Designing an antibody Fv against a DUF2087 domain-containing protein

How does an antibody grip a surface where oily side chains sit among charges and exposed loop backbone? It has to cover the nonpolar patches while finding partners for the polar groups it takes away from water. That is the problem posed by our target, a DUF2087 domain-containing protein from Cystobacterineae. Every structure and binding outcome here comes from computation, and none is measured.

Here is the target: MEPTVPTVSEKLSRYLDAEGRLKGWPSKRSDQLQALDYLAARLPAGVEWSERELNELLKSLHTFGDWALLRRDLYDARLLDRSLDGRRYWKVPRA

And here is the starting design: VH: QVQLVQSGAEVKKPGASVKVSCKAFGYSFTFYLMHWVRQAPGQGLEWVGWIYPLTGKTNYAQKFQGRVTMTRDTSISTAYMELSRLRSDDTAVYYCARADLNVYFLNIWGQGTMVTVSS VL: DIQMTQSPSSVSASVGDRVTIACRASESISSYLNWYQQRPGKAPQLLIYAASNLYSGVPSRFSGSGSGTDFTLTINSLQPEDFATYYCQQAPRGRFTFGGGTKLEIK

Co-folded model of the target and the binder:
Amino acid sequence: MEPTVPTVSEKLSRYLDAEGRLKGWPSKRSDQLQALDYLAARLPAGVEWSERELNELLKSLHTFGDWALLRRDLYDARLLDRSLDGRRYWKVPRA
Amino acid sequence: QVQLVQSGAEVKKPGASVKVSCKAFGYSFTFYLMHWVRQAPGQGLEWVGWIYPLTGKTNYAQKFQGRVTMTRDTSISTAYMELSRLRSDDTAVYYCARADLNVYFLNIWGQGTMVTVSS
Amino acid sequence: DIQMTQSPSSVSASVGDRVTIACRASESISSYLNWYQQRPGKAPQLLIYAASNLYSGVPSRFSGSGSGTDFTLTINSLQPEDFATYYCQQAPRGRFTFGGGTKLEIK
């Protein structure tokens, strides 16, 4: 089986616009985790971003203006890792 | 169908530059890293670098730092690699290859572009 | 700077033979090693990813094993179409490294 971008669930699709950007933040934690998995799946492994670069990327992936929330929650969910000083970020590899 | 189609063979003199193109079909061009790998006649594979088309971020092998520039045009789903100050040992087939998003392998390769550097 | 040493550089074998190709990393790369096949005049094709996983459409006679620094690719019943050069490749530390290749010649 060839790895690809994950299929969007029916529950998650209501939180996406026509361009695949996250247009709202779910209230339930389980839906929030699905949204975070969706965002992480769209990031390439093997790239190291500065905080500024990651913020700009996250701005392009959602419409509600809270990239700091998304960055923090991706890190807390262990989908991103970061340097000791918190200035560099990268995707945790997935199988 | 997913495929990468590269520009045609080039013959260059030492000191010149070459720009190879790689047009992507059948997938979301901006989401995946595009790698460039070269192979001199009778030799092994040598990694040149990658570009992330969404942002234009690049990463180059140390050997090519300062001589290679990778760019893209997202409107036509095309990646470019330009190598400057060419010398005879740059003679090689240059491949573009798409990386997987999660497991870091190159599963889609272009047909290769022969670049010959001779006086 | 991770170095990948591949051995042997060439091997000659008969159809039906079992062939094993080795790849050694200069430092631990966990299981982040991939194998490619390149037939003459063709672009490389992925065979094995993450040390031991067969890529889609690859025949089951191919297998990979290893972790850390020592990795092998095995072909259990060599076929005429397996005449090719094989490359290991580390993934990912932000920078790729290929092994020097192993040319498989069929007697």
């Amino acid at each position: 089986m060839e790895p690809t971008v994950p299929t969007v669930s029916e529950k998650l699709s209501r939180y996406l616009d026509a361009e695949g950007r996250l247009k709202g933040w779910p209230s339930k934690r389980s839906d929030q985790l699905q949204a975070l998995d969706y965002l992480a799946a769209r990031l390439p492994a093997g790239v190291e971003w500065s905080e500024r670069e990651l913020n700009e990327l996250l701005k392009s992936l959602h419409t509600f203006g809270d990239w700091a929330l998304l960055r923090r929650d991706l890190y807390d969910a262990r989908l991103l890792d970061r340097s000791l000083d918190g200035r560099r970020y990268w995707k945790v590899p997935r199988a | 169908q997913v495929q990468l189609v590269q520009s045609g063979a080039e013959v260059k003199k030492p000191g010149a530059s070459v720009k190879v193109s790689c047009k992507a079909f059948g997938y979301s061009f901006t989401f995946y890293l595009m790698h460039w790998v070269r192979q001199a006649p009778g030799q092994g594979l040598e990694w040149v670098g990658w570009i992330y088309p969404l942002t234009g971020k690049t990463n180059y092998a140390q050997k090519f730092q300062g001589r290679v520039t990778m760019t893209r045009d997202t409107s036509i789903s095309t990646a470019y690699m330009e190598l400057s100050r060419l010398r005879s040992d740059d003679t090689a087939v240059y491949y573009c290859a798409r990386a997987d998003l999660n497991v870091y392998f190159l599963n889609i390769w272009g047909q290769g572009t022969m670049v010959t550097v001779s006086s | 700077d991770i170095q990948m040493t591949q051995s042997p550089s060439s091997v000659s074998a008969s159809v039906g033979d079992r062939v094993t190709i080795a790849c050694r990393a200069s430092e631990s790369i966990s299981s982040y090693l991939n194998w490619y096949q390149q037939r003459p005049g063709k672009a490389p094709q992925l065979l094995i990813y993450a040390a031991s996983n067969l890529y889609s459409g690859v025949p089951s006679r191919f297998s990979g094993s290893g972790s850390g620094t020592d990795f092998t690719l095995t072909i259990n019943s060599l076929q005429p179409e397996d005449f090719a050069t094989y490359y290991c490749q580390q993934a990912p530390r932000g920078r790729f490294t290929f092994g020097g290749g192993t040319k498989l010649e069929i007697k």

Numbering runs sequentially along each chain, with no antibody scheme, and binder residues are marked VH or VL.

Trial 1. The short version for VH D100T: likely worse binding. This CDR-H3 aspartate only grazes target P3, while threonine rests against target E2. The new contact apparently does not make up for losing the aspartate, and we keep the starting design.

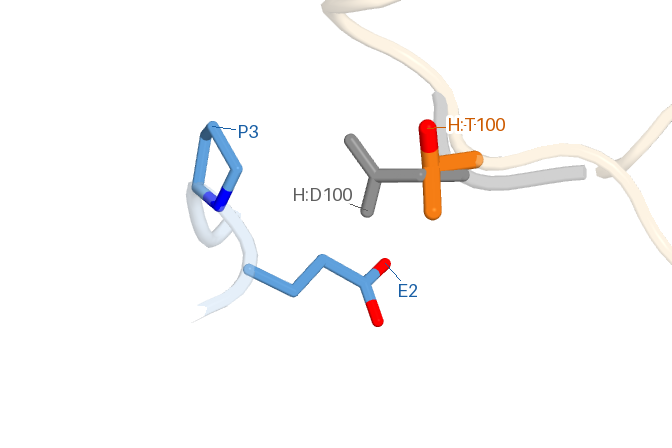
VH D100T near target E2 and P3, with the old side chain gray, the new one orange and the target's residues blue. Each close-up shows one of several predicted models, with close polar atoms joined by dashes; the text follows the consensus of the predictions, so the two can differ.

Trial 2. With mutant VH L54I/VH D100F/VL Y32V, predicted binding is greatly diminished. Beforehand, VH L54 lies against target L57, while VH D100 and VL Y32 brush target P3 and P93, respectively. Afterward, the antibody cannot be placed reliably, and we cannot single out a cause.

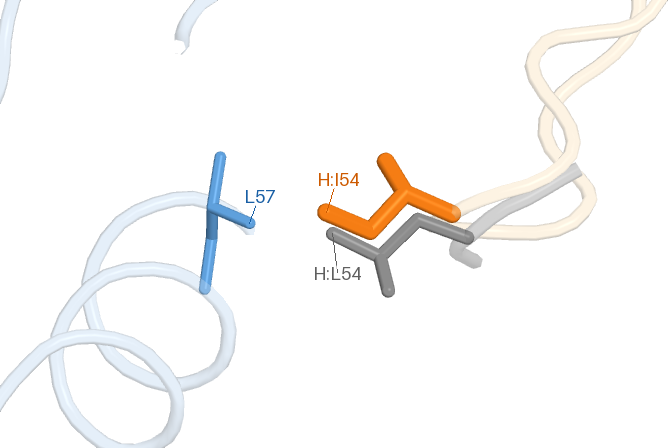
VH L54I beside target L57, with the variant laid onto the earlier design's pose.

Trial 3. The VH Y52M variant is one to drop; it is predicted to bind far worse. The CDR-H2 tyrosine sits against target P44, and with methionine no dependable arrangement emerges. Aromatic rings pair well with proline, and a flexible chain probably cannot replace that flat face.

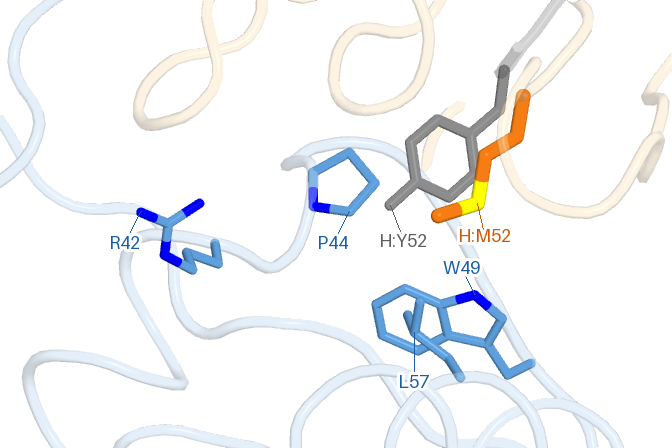
VH Y52M among target R42, P44, W49 and L57.

Trial 4. The short version for VH W50R/VL S56G/VL G94A: likely much worse binding. VH W50 covers target V47, VL G94 skims target G46, and VL S56 has no lasting contact. The variant's placement is uncertain. Putting a charge against valine is a plausible cause, though the substitutions are not tested separately.

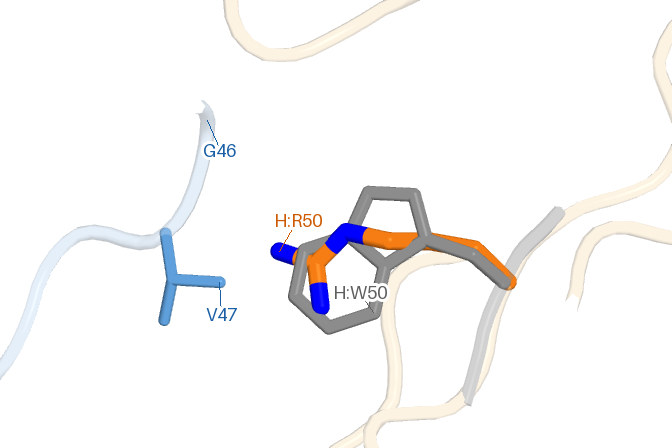
VH W50R near target G46 and V47, with the variant laid onto the earlier design's pose.

Trial 5. For mutant VH Y32W, modelled binding is sharply diminished. This CDR-H1 tyrosine only just reaches target V5, yet tryptophan leaves no convincing complex. So light a contact does not explain the loss; perhaps the larger ring lacks room.

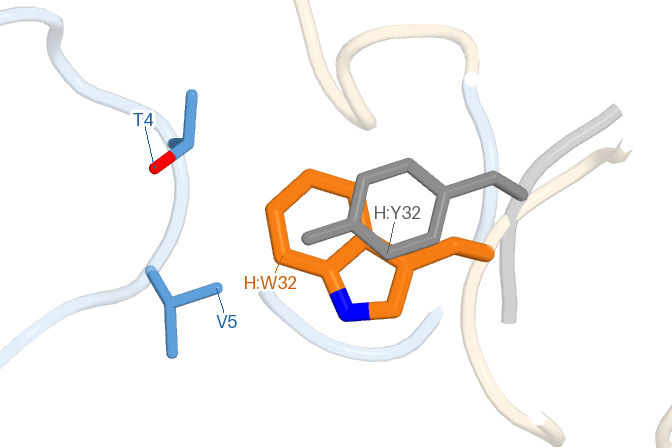
VH Y32W beside target T4 and V5.

Trial 6. The VH L54P variant is dropped, with weaker predicted binding. Leucine in CDR-H2 meets target L57 on a helix, whereas proline keeps no steady hold on the target. Losing that nonpolar contact probably matters, and proline may also constrain the loop.

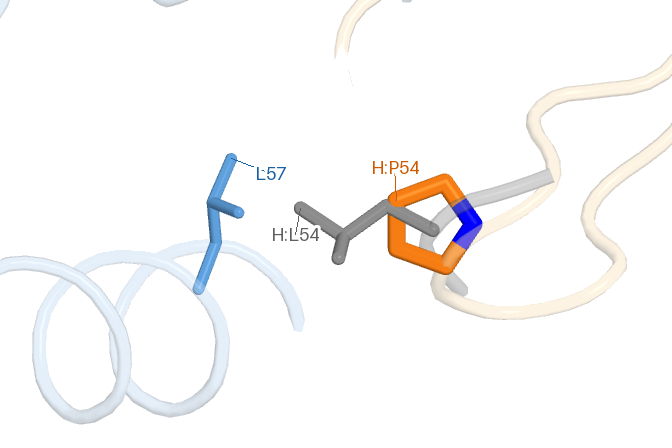
VH L54P beside target L57.

Trial 7. The short version for VL Y32A: likely no change in binding. The CDR-L1 tyrosine brushes target P93, and alanine makes no lasting contact. The ring seems dispensable, but removing it gains nothing, so the starting design remains the best so far.

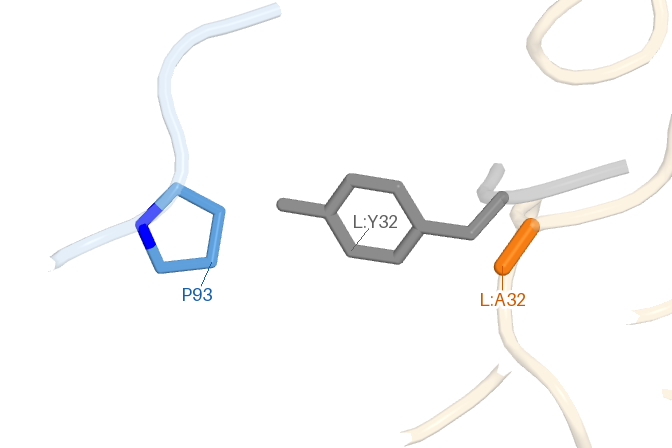
VL Y32A near target P93.

Trial 8. With mutant VL Y55R, predicted binding is roughly preserved. The CDR-L2 tyrosine has no steady partner, while arginine reaches target M1; elsewhere, VH Y104 picks up target P93. Added contacts need not bring an advantage, and this substitution is not carried forward.

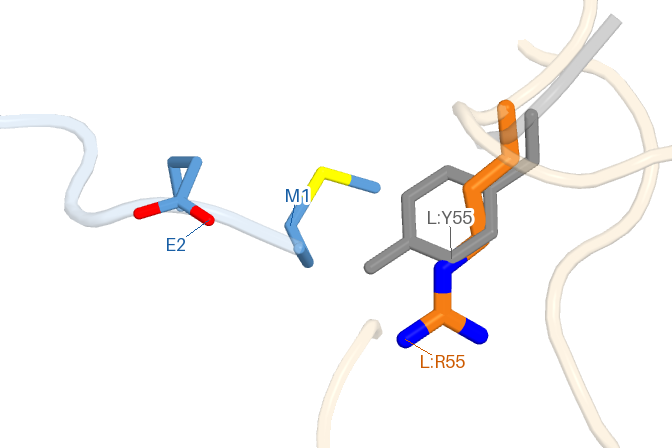
VL Y55R near target M1 and E2.

Trial 9. The VH F31E/VH L54V/VH L101W variant is set aside; we expect far worse binding. Originally, VH F31 leans on target R42 and VH L54 on target L57. VH L101 meets target P44 and shares a backbone hydrogen bond with target A45. Three contacting side chains change together, no reliable complex remains, and the blame cannot be divided.

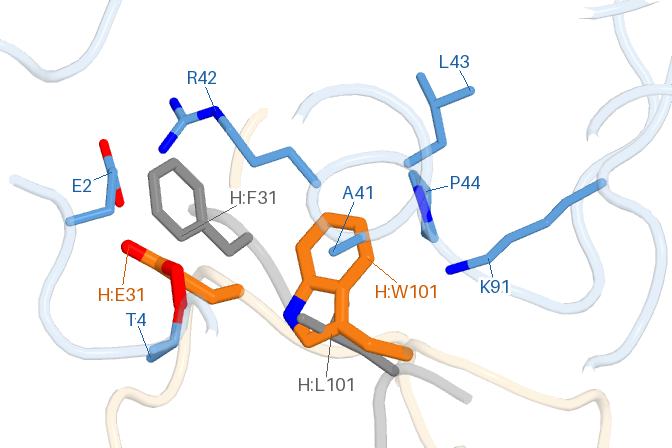
VH L101W and VH F31E with nearby target residues, including A41, R42, L43 and P44.

Trial 10. The short version for VH L33W/VH D100W/VH L101W: likely far worse binding. VH L33 and VH L101 both contact target P44, VH L33 also meets target V47, and VH D100 grazes target P3. With three tryptophans, the antibody finds no convincing position. Crowding is a reasonable guess, though we cannot say where.

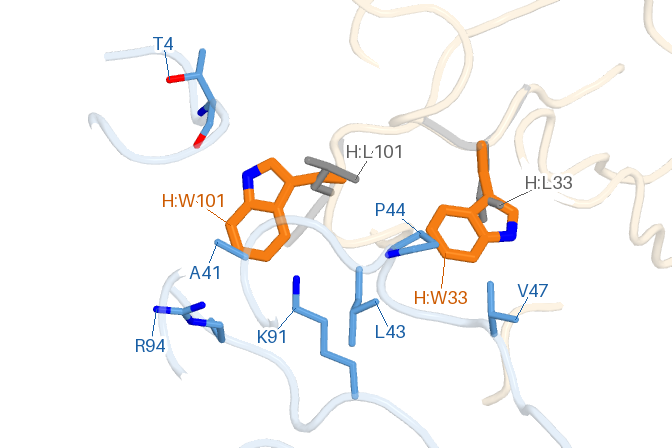
VH L101W and VH L33W near target L43, P44, V47 and K91, with the variant laid onto the earlier design's pose.

Trial 11. For mutant VH N107D/VL A91G/VL P92L, predicted binding is enhanced. VH N107 skims target E2, its replacement has no steady contact, and neither CDR-L3 position engages the target before or after. Instead, the antibody shifts. The VH T30 backbone gains a hydrogen bond to target R42, VH Y52 gains one to that arginine's backbone, and VH L54 reaches target L61. Meanwhile, VH L33 leaves target P44 and V47, and VH Y104 leaves target G46. The benefit looks indirect, perhaps through altered loop shape, and no single substitution can claim it. All three go into the best design so far.

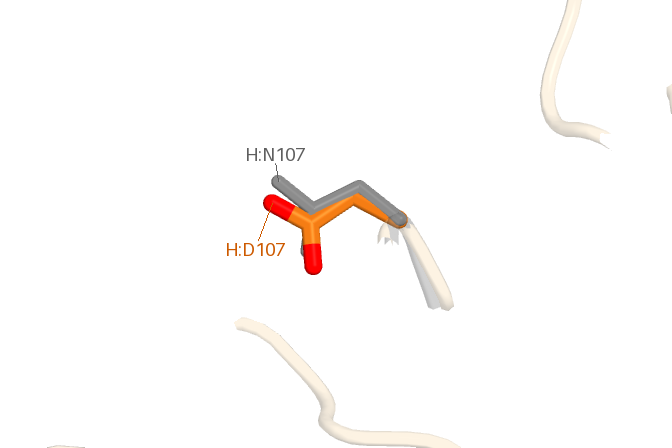
VH N107D, with the old binder laid onto the new pose and no target residue close enough to draw.

Trial 12. The VH K57V variant is one to drop, with far poorer computed binding. This CDR-H2 lysine lies along target V47 and W49 and forms a salt bridge with target E53. With valine, no trustworthy arrangement appears. Lysine probably suits this mixed surface because it offers a long nonpolar stem and a charged tip; valine has neither the reach nor the charge.

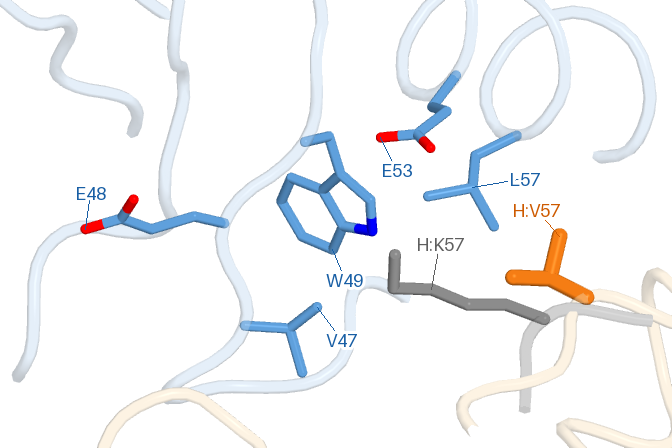
VH K57V among target V47, E48, W49, E53 and L57.

Trial 13. The short version for VH D100Y: predicted binding is far worse. In the shifted complex, the aspartate rests against target P3 and T4 and hydrogen bonds to the latter's backbone. Tyrosine leaves the placement unresolved. A compact carboxylate seems to suit this spot, which also fits the earlier setback with threonine.

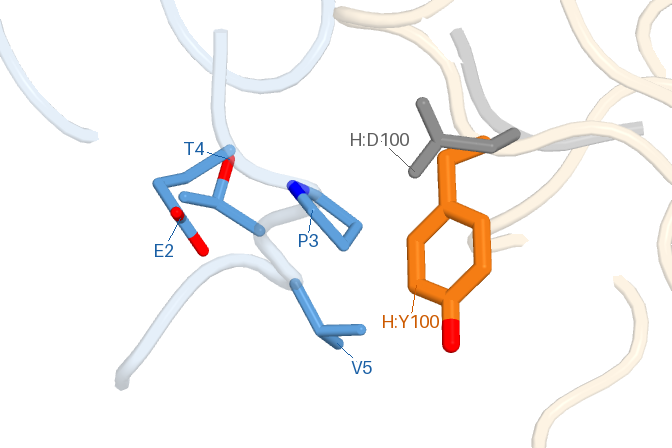
VH D100Y beside target E2, P3, T4 and V5.

Trial 14. With mutant VH T55V, modelled binding is enhanced. Both side chains sit against target W49 and L57, so the partners stay the same. Valine is about the size of threonine but trades a hydroxyl for a methyl, which probably suits these nonpolar neighbors better. We carry it forward.

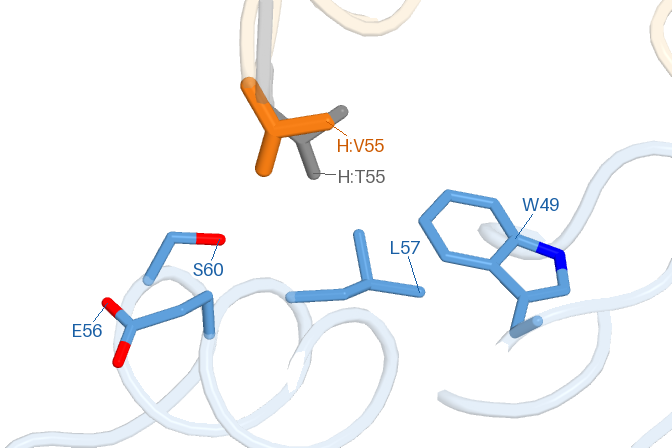
VH T55V among target W49, E56, L57 and S60.

Trial 15. The VL F96L variant is a keeper; it is predicted to bind better. Neither side chain at this CDR-L3 position holds the target. Elsewhere, VH R98 regains a salt bridge with target E2 that the starting design also has. Repacking between VH and VL might be responsible, but the contacts do not establish that.

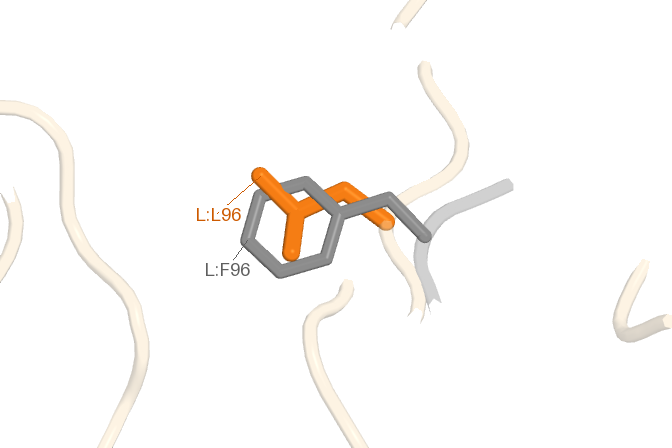
VL F96L, with no target residue close enough to draw.

Trial 16. The short version for VH L54G/VH V55T/VL L96Y: likely far worse binding. Glycine gives up the contacts of VH L54 with target L57, S60 and L61. Where VH V55 covers target W49 and L57, threonine only brushes the tryptophan, and VL position 96 still has no steady partner. The antibody shifts: VH L33 returns to target P44 and V47, and the VH L101 backbone bonds to target K91. However, VH T30 and VH Y52 lose their hydrogen bonds to target R42, and VH Y32 leaves target V5. Uncovering the nonpolar patch probably contributes, though this trial isolates nothing.

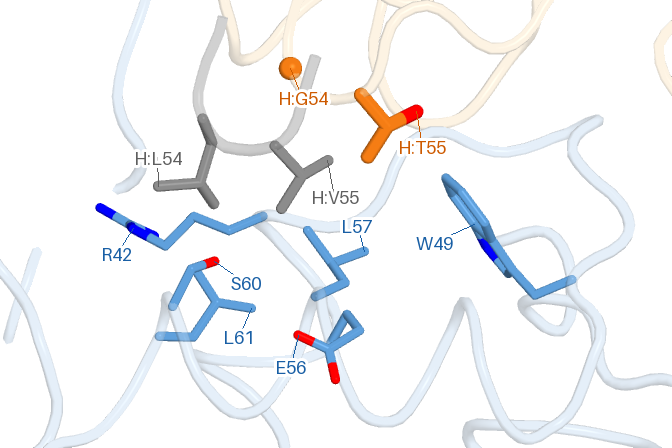
VH L54G and VH V55T among target R42, W49, E56, L57, S60 and L61.

The overall best design comes from trial 15 and carries VH T55V/VH N107D/VL A91G/VL P92L/VL F96L. Its interface is modelled with confidence, and its predicted binding is far better than at the start.

Here is its sequence: VH: QVQLVQSGAEVKKPGASVKVSCKAFGYSFTFYLMHWVRQAPGQGLEWVGWIYPLVGKTNYAQKFQGRVTMTRDTSISTAYMELSRLRSDDTAVYYCARADLNVYFLDIWGQGTMVTVSS VL: DIQMTQSPSSVSASVGDRVTIACRASESISSYLNWYQQRPGKAPQLLIYAASNLYSGVPSRFSGSGSGTDFTLTINSLQPEDFATYYCQQGLRGRLTFGGGTKLEIK

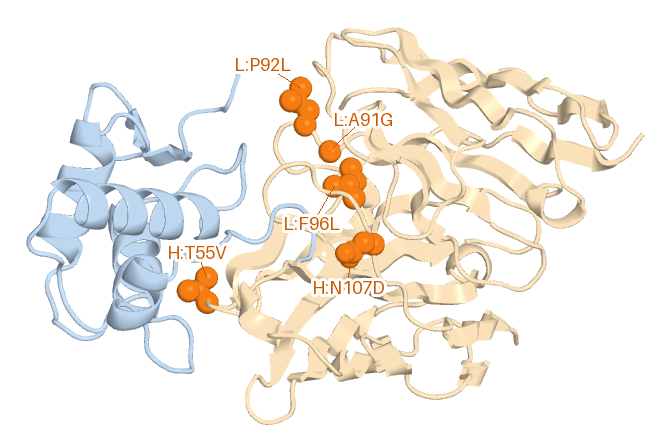
The whole final complex, with the target pale blue, the binder pale orange and the side chains that differ from the start as orange spheres.

So what does this target want? The predictions favor an interface carried mostly by VH. Over the patch formed by target W49, L57 and L61, they favor nonpolar side chains, namely VH L54 and VH V55, with the long, positive VH K57 reaching target E53. Along the target loop from R42 to V47, they favor an aromatic ring at VH Y52. VH F31, VH W50 and VH L101 also contact that loop, though none is tested alone. Near the target's N terminus, they favor tyrosine at VH 32 and aspartate at VH 100, with VH R98 pairing with target E2; VH D107 sits near that same negative charge, a possible liability. CDR-L3 appears to help indirectly, notably through leucine at VL 96. The predictions argue against adding bulk at VH 32 or 100, replacing the ring at VH 52 with a flexible chain, giving up nonpolar coverage at VH 54 and 55, or losing length and charge at VH 57.